# Substitutions in a minibinder against an SRPBCC domain-containing protein

The target was an SRPBCC domain-containing protein from Gammaproteobacteria.

Target sequence: MNRFSWYKRLNMKNDDLIIRKTFNCSKRQLFDAWSKASIMAQWFFAASEKFKNSTVESNFTVNGKFSVKMYFENGTDSQITGHYKEIIRYSLIVLTWNSSIARDSLVKLNFKEISPNRTELVLVQSLFPSEESRQAHNNGWDACLANLTRFIDSVY

Starting binder: PTEAELGARLDVLNSILFNTIKGIRKIAKEKGLSKEEEQEAINAAEKVFRELKKPVFKEIAKLD

The two are predicted to dock like this:
């Protein structure tokens, strides 16, 4: 008990990343954009001038693994990996998130349909190793979710 | 068709669009097109490929 009190100064309890965003689609359509690798590959990107494309591999079941590779024009790539911890179809996805700047962070996605053509996503990411990691992920998600909006608006 | 096969069709379309845009940018530079002319050509290409991809997304939506 007492040695854990000393680690409280490094506690990130108030540093969770939270994004709320509404999309012009059904709950199923928005959920499919995360659960179907073929769809996720169409919108997930790195906010970089040199971004080329993403590939996604996913075994969409509890304890299944996923991998997202982002390719750049100079031939380099960046990879995110993780596994699914919880899935409630069309409602909730909880997954671990491993990037070059965060290991075993946790992403929780909640899907709430406001009306047949409008769905709210609440994204919560926690367990960041540092404030710098949280800020970088916040910036990346803002750009990436804006691209998801463009994708949704163009397809549905 | 399987999700993997439908995904491959999307990958082919995206690759062709990528090369089309790259070609538009090269021509715009060589011919001295304005940024507005270049963007208009890019937008037109994106619109064509968006329509080509719609049937594929429709098929994916039928999968469980």
């Amino acid at each position: 008990m007492n040695r854990f009190s000393w680690y409280k100064r490094l506690n990130m309890k108030n540093d969770d990343l939270i994004i709320r965003k509404t999309f012009n689609c059904s709950k199923r359509q928005l959920f499919d954009a995360w659960s179907k690798a073929s769809i996720m590959a169409q919108w997930f990107f790195a906010a970089s001038e040199k971004f080329k494309n993403s590939t996604v591999e996913s075994n969409f079941t509890v304890n299944g693994k996923f991998s997202v590779k982002m390719y750049f024009e100079n031939g380099t790539d960046s990879q995110i990996t993780g596994h699914y911890k919880e899935i409630i179809r069309y409602s909730l996805i909880v997954l671990t998130w491993n990037s070059s700047i965060a290991r075993d962070s946790l992403v929780k996605l909640n899907f709430k349909e406001i009306s047949p053509n409008r769905t709210e996503l609440v994204l919560v990411q926690s367990l960041f190793p540092s404030e710098e990691s949280r800020q970088a992920h916040n910036n990346g998600w803002d750009a990436c979710l804006a691209n998801l909006t463009r994708f949704i608006d163009s397809v549905y | 068709p399987t999700e993997a096969e439908l995904g491959a069709r999307l990958d082919v379309l995206n690759s062709i669009l990528f090369n089309t845009i790259k070609g538009i940018r090269k021509i715009a530079k060589e011919k001295g097109l304005s940024k507005e002319e270049e963007q208009e050509a890019i937008n037109a290409a994106e619109k064509v490929f968006r329509e080509l991809k719609k049937p594929v997304f429709k098929e994916i939506a039928k999968l469980d």

Every structure and outcome below came from a computed model of the complex, not from measurement.

## Round 1: D11→Q

With D11→Q, in the binder's first helix, the modelled complex seemed more tightly bound. Aspartate had only grazed target Q42, whereas glutamine hydrogen-bonded to the backbone of target S54. Its longer side chain, ending in an amide, probably reached that strand more easily. This design became the baseline.

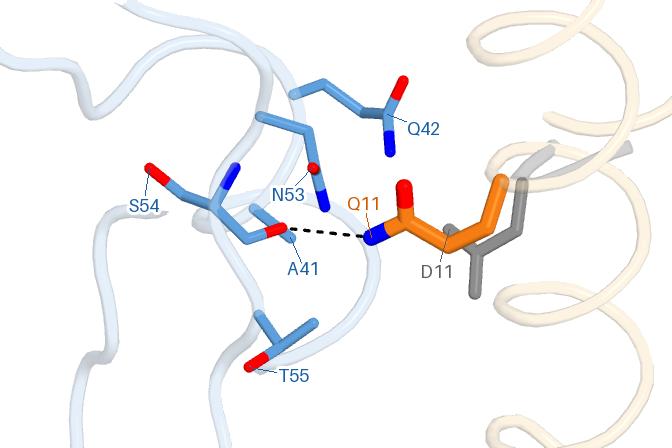
D11→Q near target Q42, N53 and S54, with the old side chain gray, the new one orange and target residues blue. Throughout, dashed lines are the polar contacts of just the one model drawn; the text counts only contacts that most of the models share.

## Round 2: E3→N + R50→Q

E3→N + R50→Q was predicted to be a large setback and was dropped. Binder E3 had packed against target K36 and S38 and hydrogen-bonded to the S38 side chain and the backbones of A37 and S38. The shorter asparagine kept only the side-chain bond. In the second helix, binder Q50 still lay against target S154 and added a hydrogen bond to it, leaving position 3 the likelier, though unproven, cause.

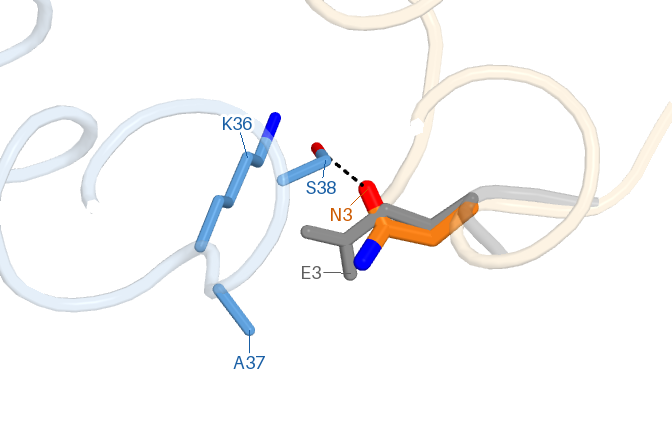
E3→N beside target K36, A37 and S38.

## Round 3: G7→Y + Q11→Y + I60→L

The expected effect of G7→Y + Q11→Y + I60→L on affinity was strongly detrimental. In the baseline, binder G7 had skimmed target S38, Q11 had bonded to target S54, and I60 had met target K36 and I39. The variant could not be placed reliably. Two bulky tyrosines may have crowded the first helix's binding face, but the three effects were inseparable.

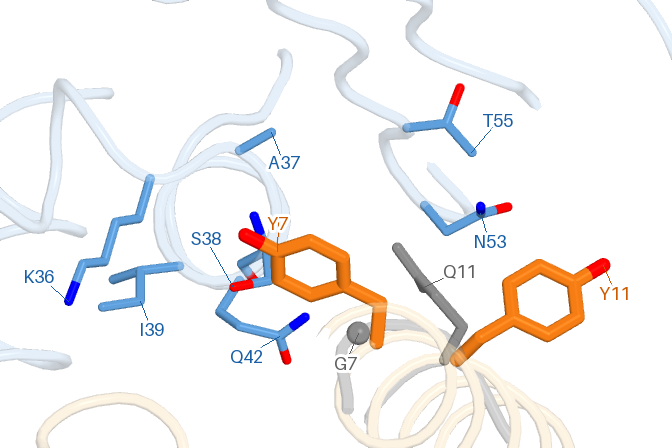
Q11→Y and G7→Y, overlaid on the earlier design's pose, near target S38, Q42 and N53.

## Round 4: I60→K

With I60→K, the predicted complex seemed far more loosely bound. Isoleucine, late in the binder's second helix, had rested against target I39 while its backbone hydrogen-bonded to target K36. Lysine gave no dependable binding arrangement, plausibly because it brought a charge to a nonpolar contact with another lysine nearby.

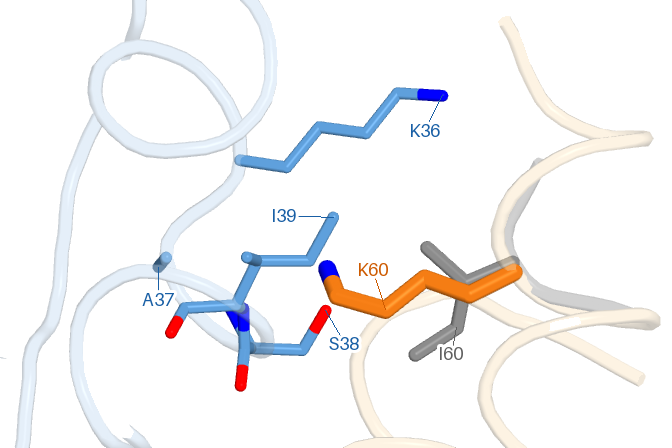
I60→K, overlaid on the earlier design's pose, near target K36 and I39.

## Round 5: K22→E + I60→L

K22→E + I60→L was likely a setback for predicted binding. Binder position 22 made no lasting contact with either charge. Leucine at 60 kept the packing against target I39 but lost the backbone bond to target K36. Its different branching may have shifted the helix end, although the charge reversal could also have contributed.

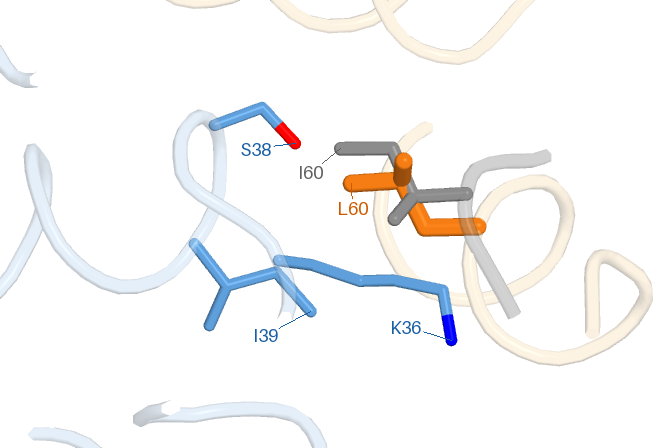
I60→L beside target K36, S38 and I39.

## Round 6: K53→H

The computed effect of K53→H on affinity was detrimental. From the binder's second helix, lysine and histidine alike only brushed target Q42, so the contacts did not explain the loss.

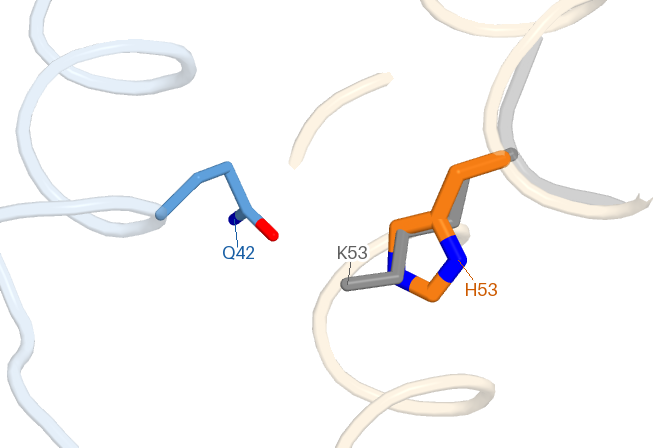
K53→H beside target Q42.

## Round 7: L10→F

With L10→F, modelled binding was much weaker. Leucine, in the binder's first helix, had packed against target Q42, and phenylalanine touched both that residue and target S38. More contact did not mean a better fit: the rigid ring was perhaps too large for the space between binder and target helices.

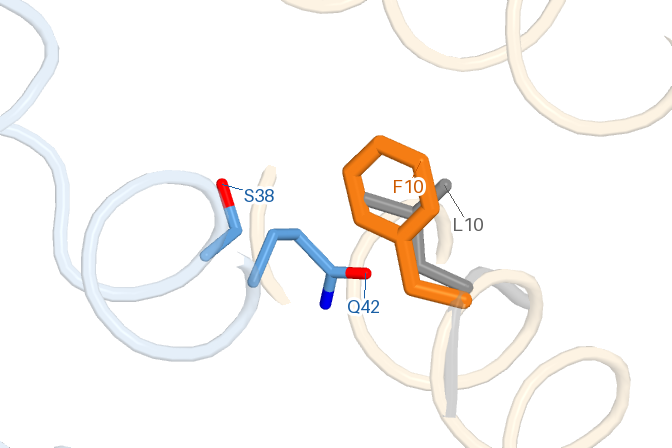
L10→F beside target S38 and Q42.

## Round 8: E3→A + Q11→M + R50→P

E3→A + Q11→M + R50→P was a major predicted setback, and its position on the target was uncertain. Alanine and methionine lacked the polar groups that had bonded to target A37, S38 and S54. Proline, which has no backbone NH, may also have disturbed the second helix opposite target S154. Any of these could have mattered.

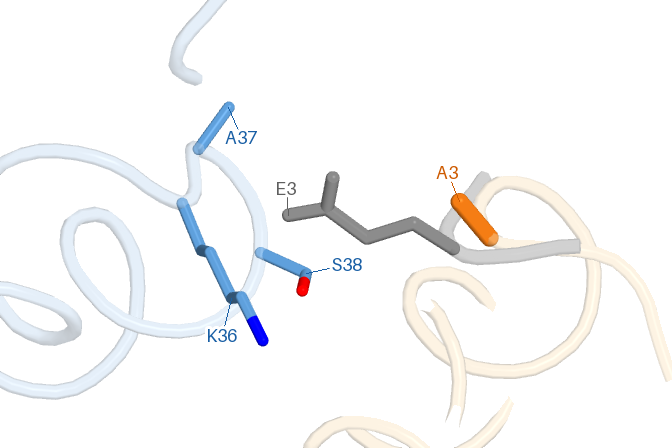
E3→A near target K36, A37 and S38.

## Round 9: E3→Q + R50→P

The expected effect of E3→Q + R50→P on affinity was severely detrimental. Yet binder Q3 reproduced glutamate's contacts with target K36, A37 and S38, and binder P50 still met target S154. The contacts thus offered no explanation. Helix strain from proline and the loss of a negative charge near target K36 were both possible causes.

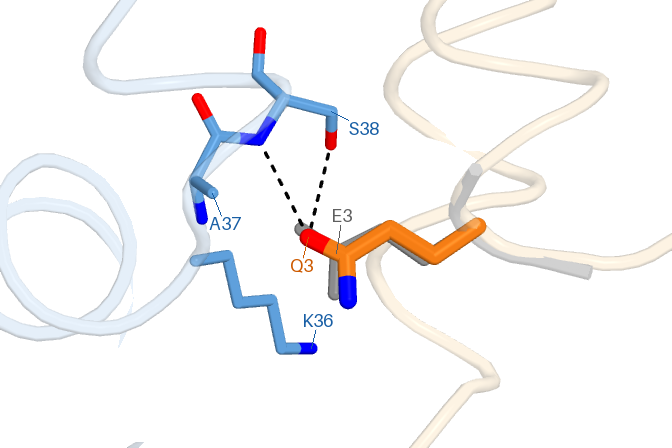
E3→Q beside target K36, A37 and S38.

## Round 10: G7→A

With G7→A, the computed complex seemed much more loosely bound. Alanine pressed against target S38, which glycine had scarcely reached, and binder E3 lost its packing against target K36. Even one methyl group apparently interfered with the first helix's close approach. The baseline still carried only D11→Q.

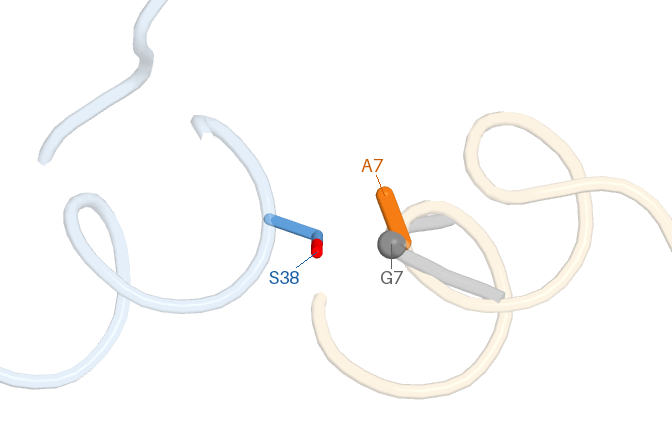
G7→A beside target S38.

## Round 11: F18→R + E46→K + F57→M

F18→R + E46→K + F57→M was a predicted improvement. At binder position 57, phenylalanine had packed against target Q42, F151 and V155. Methionine gave up Q42, kept the other two and added target I39 and Y156, suggesting that a flexible nonpolar chain followed this hydrophobic patch better than a ring.

Arginine at 18 lost phenylalanine's contacts with target K52 and E73, and position 46 had no stable partner before or after. Elsewhere, binder G7 gained a backbone hydrogen bond to target Q42, binder R50 met target V155, and binder K53 bonded to target S154. No substitution could be credited alone, and all three entered the baseline.

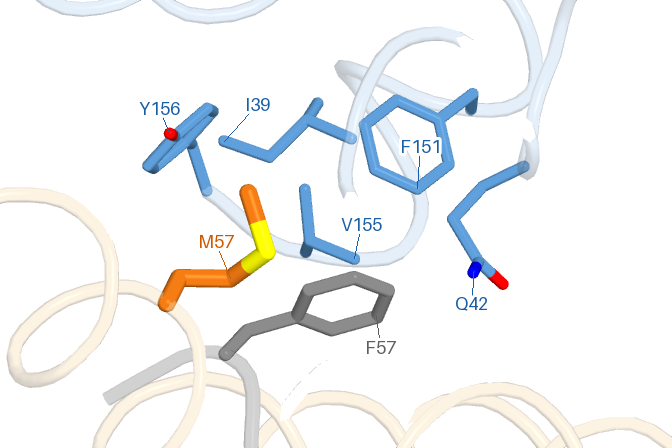
F57→M among target I39, Q42, F151, V155 and Y156.

## Round 12: I60→A + L63→R

The predicted effect of I60→A + L63→R on affinity was strongly detrimental. In the new baseline, binder I60 had packed against target K36 and I39; alanine reached only I39. Position 63, in the binder's terminal loop, kept its backbone bond to target K36. Meanwhile, binder E3 traded its hydrogen bonds with target A37 and S38 for contacts with target A41, T55 and V56, suggesting that the binder had shifted.

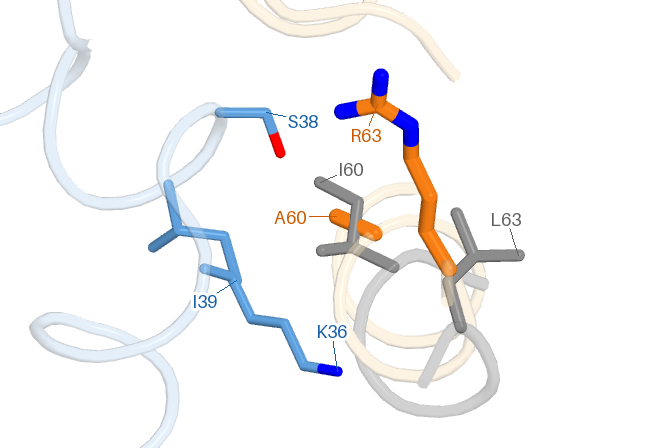
I60→A and L63→R near target K36, S38 and I39.

## Round 13: Q11→Y + M57→K

With Q11→Y + M57→K, binding was predicted to be far looser, and no trustworthy placement emerged. Binder Q11 had only grazed target Q42 in this baseline, while binder M57 had covered the hydrophobic patch. The cost of burying a charge there was a plausible cause, though tyrosine may have shared the blame.

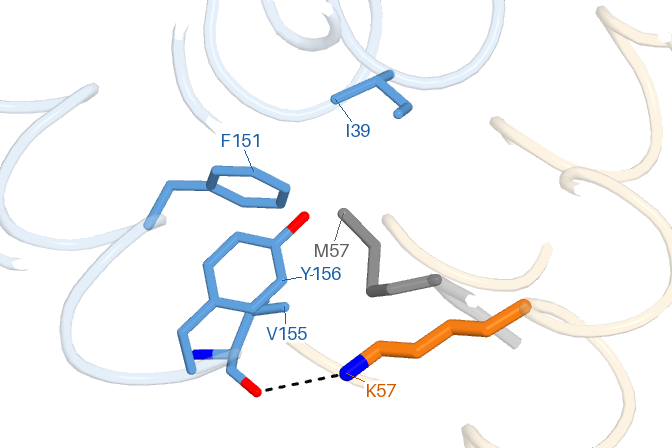
M57→K near target I39, F151, V155 and Y156.

## Round 14: M57→G

M57→G alone was predicted to be a large setback. Glycine removed the side chain that had joined target I39, F151, V155 and Y156, and the binder no longer docked convincingly. The lost packing probably mattered, as might glycine's tendency to loosen a helix.

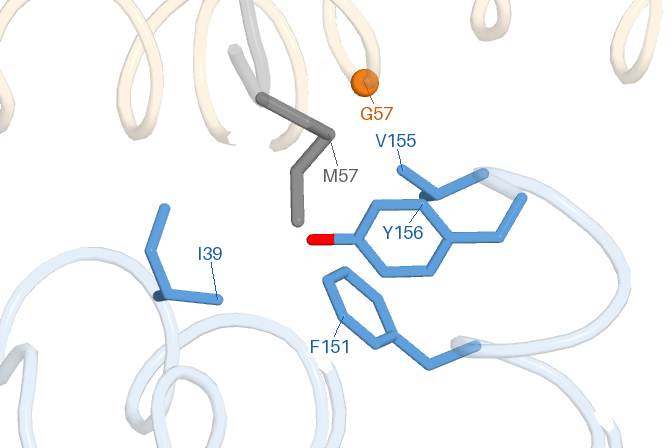
M57→G near target I39, F151, V155 and Y156.

## Round 15: T20→I + R50→F

The expected effect of T20→I + R50→F on affinity was beneficial. Binder R50 had packed against target S154 and V155 and bonded to the backbone of target Y156. Phenylalanine lost that bond but kept the packing and added target F151, probably extending the nonpolar contact beside binder M57. Position 20 had no persistent target contact either way, although an indirect contribution remained possible.

Binder Q11 regained its bond to target S54, and binder R18 met target K52. Binder K53 left target S154 and V155 to hydrogen-bond with target Q42, which lost its bond to binder G7. Both substitutions joined the baseline.

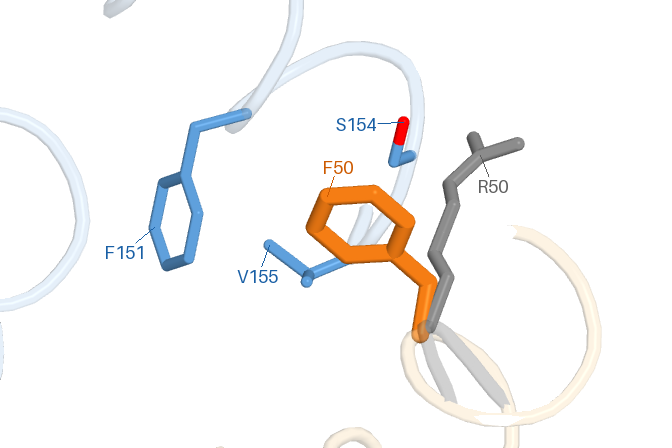
R50→F near target F151, S154 and V155, with the old binder overlaid on the new pose.

## Round 16: Q11→Y + N14→D

With Q11→Y + N14→D, the modelled complex seemed far more loosely bound. Tyrosine lost the bond to the backbone of target S54 and merely brushed target N53. Aspartate kept asparagine's hydrogen bond to target Q42 but added a charge that may have been costly to shield from water. The two effects were not separated, and neither substitution was kept.

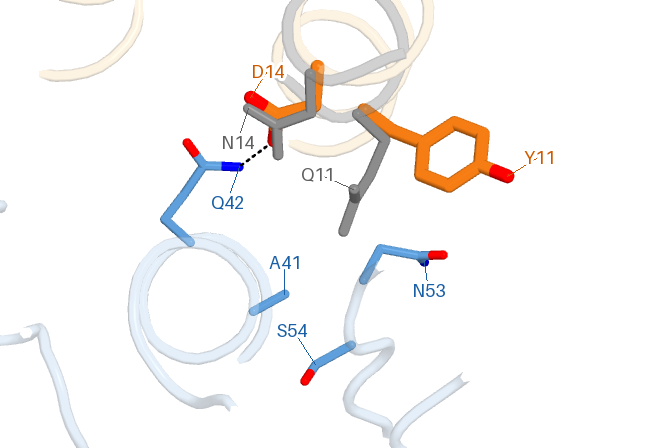
Q11→Y and N14→D near target A41, Q42, N53 and S54.

## D11→Q + F18→R + T20→I + E46→K + R50→F + F57→M

The round 15 design was the best overall, predicted to bind far better than the starting binder.

Final sequence: PTEAELGARLQVLNSILRNIIKGIRKIAKEKGLSKEEEQEAINAAKKVFFELKKPVMKEIAKLD

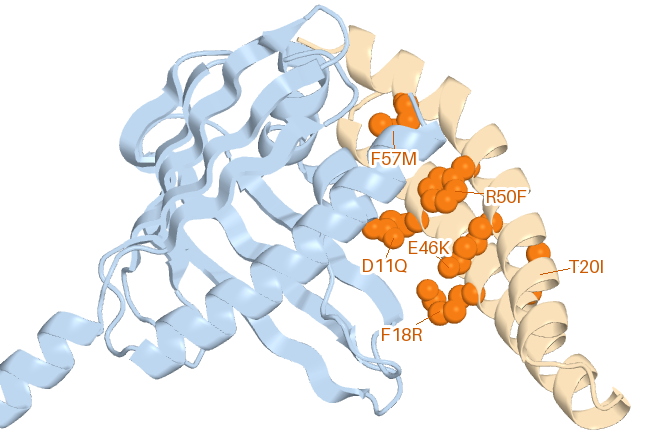
The final complex, with the target pale blue, the binder pale orange and side chains that differ from the start as orange spheres.

On the binder's second helix, the predictions favored nonpolar side chains: F50 against target F151 and V155, a flexible M57 reaching target I39, F151, V155 and Y156, and I60 against target I39. Near the binder's end, backbone bonds to target K36 and R28 and a salt bridge from binder D64 to R28 completed that side.

On the first helix, they favored glutamate at 3 for target K36 to S38, glycine at 7 for close approach, leucine at 10 against target Q42, and neutral amides at 11 and 14 for target S54 and Q42, respectively. Binder K22 ended in a salt bridge with target E73, whereas binder R18 sat near the like charge of target K52 and was never shown to help by itself.

Single substitutions argued against extra bulk at binder positions 7 and 10, histidine at 53, glycine at 57 and lysine at 60. Less directly, combined substitutions argued against shortening or neutralizing binder E3, and against tyrosine at 11, proline at 50, lysine at 57, and leucine or alanine at 60.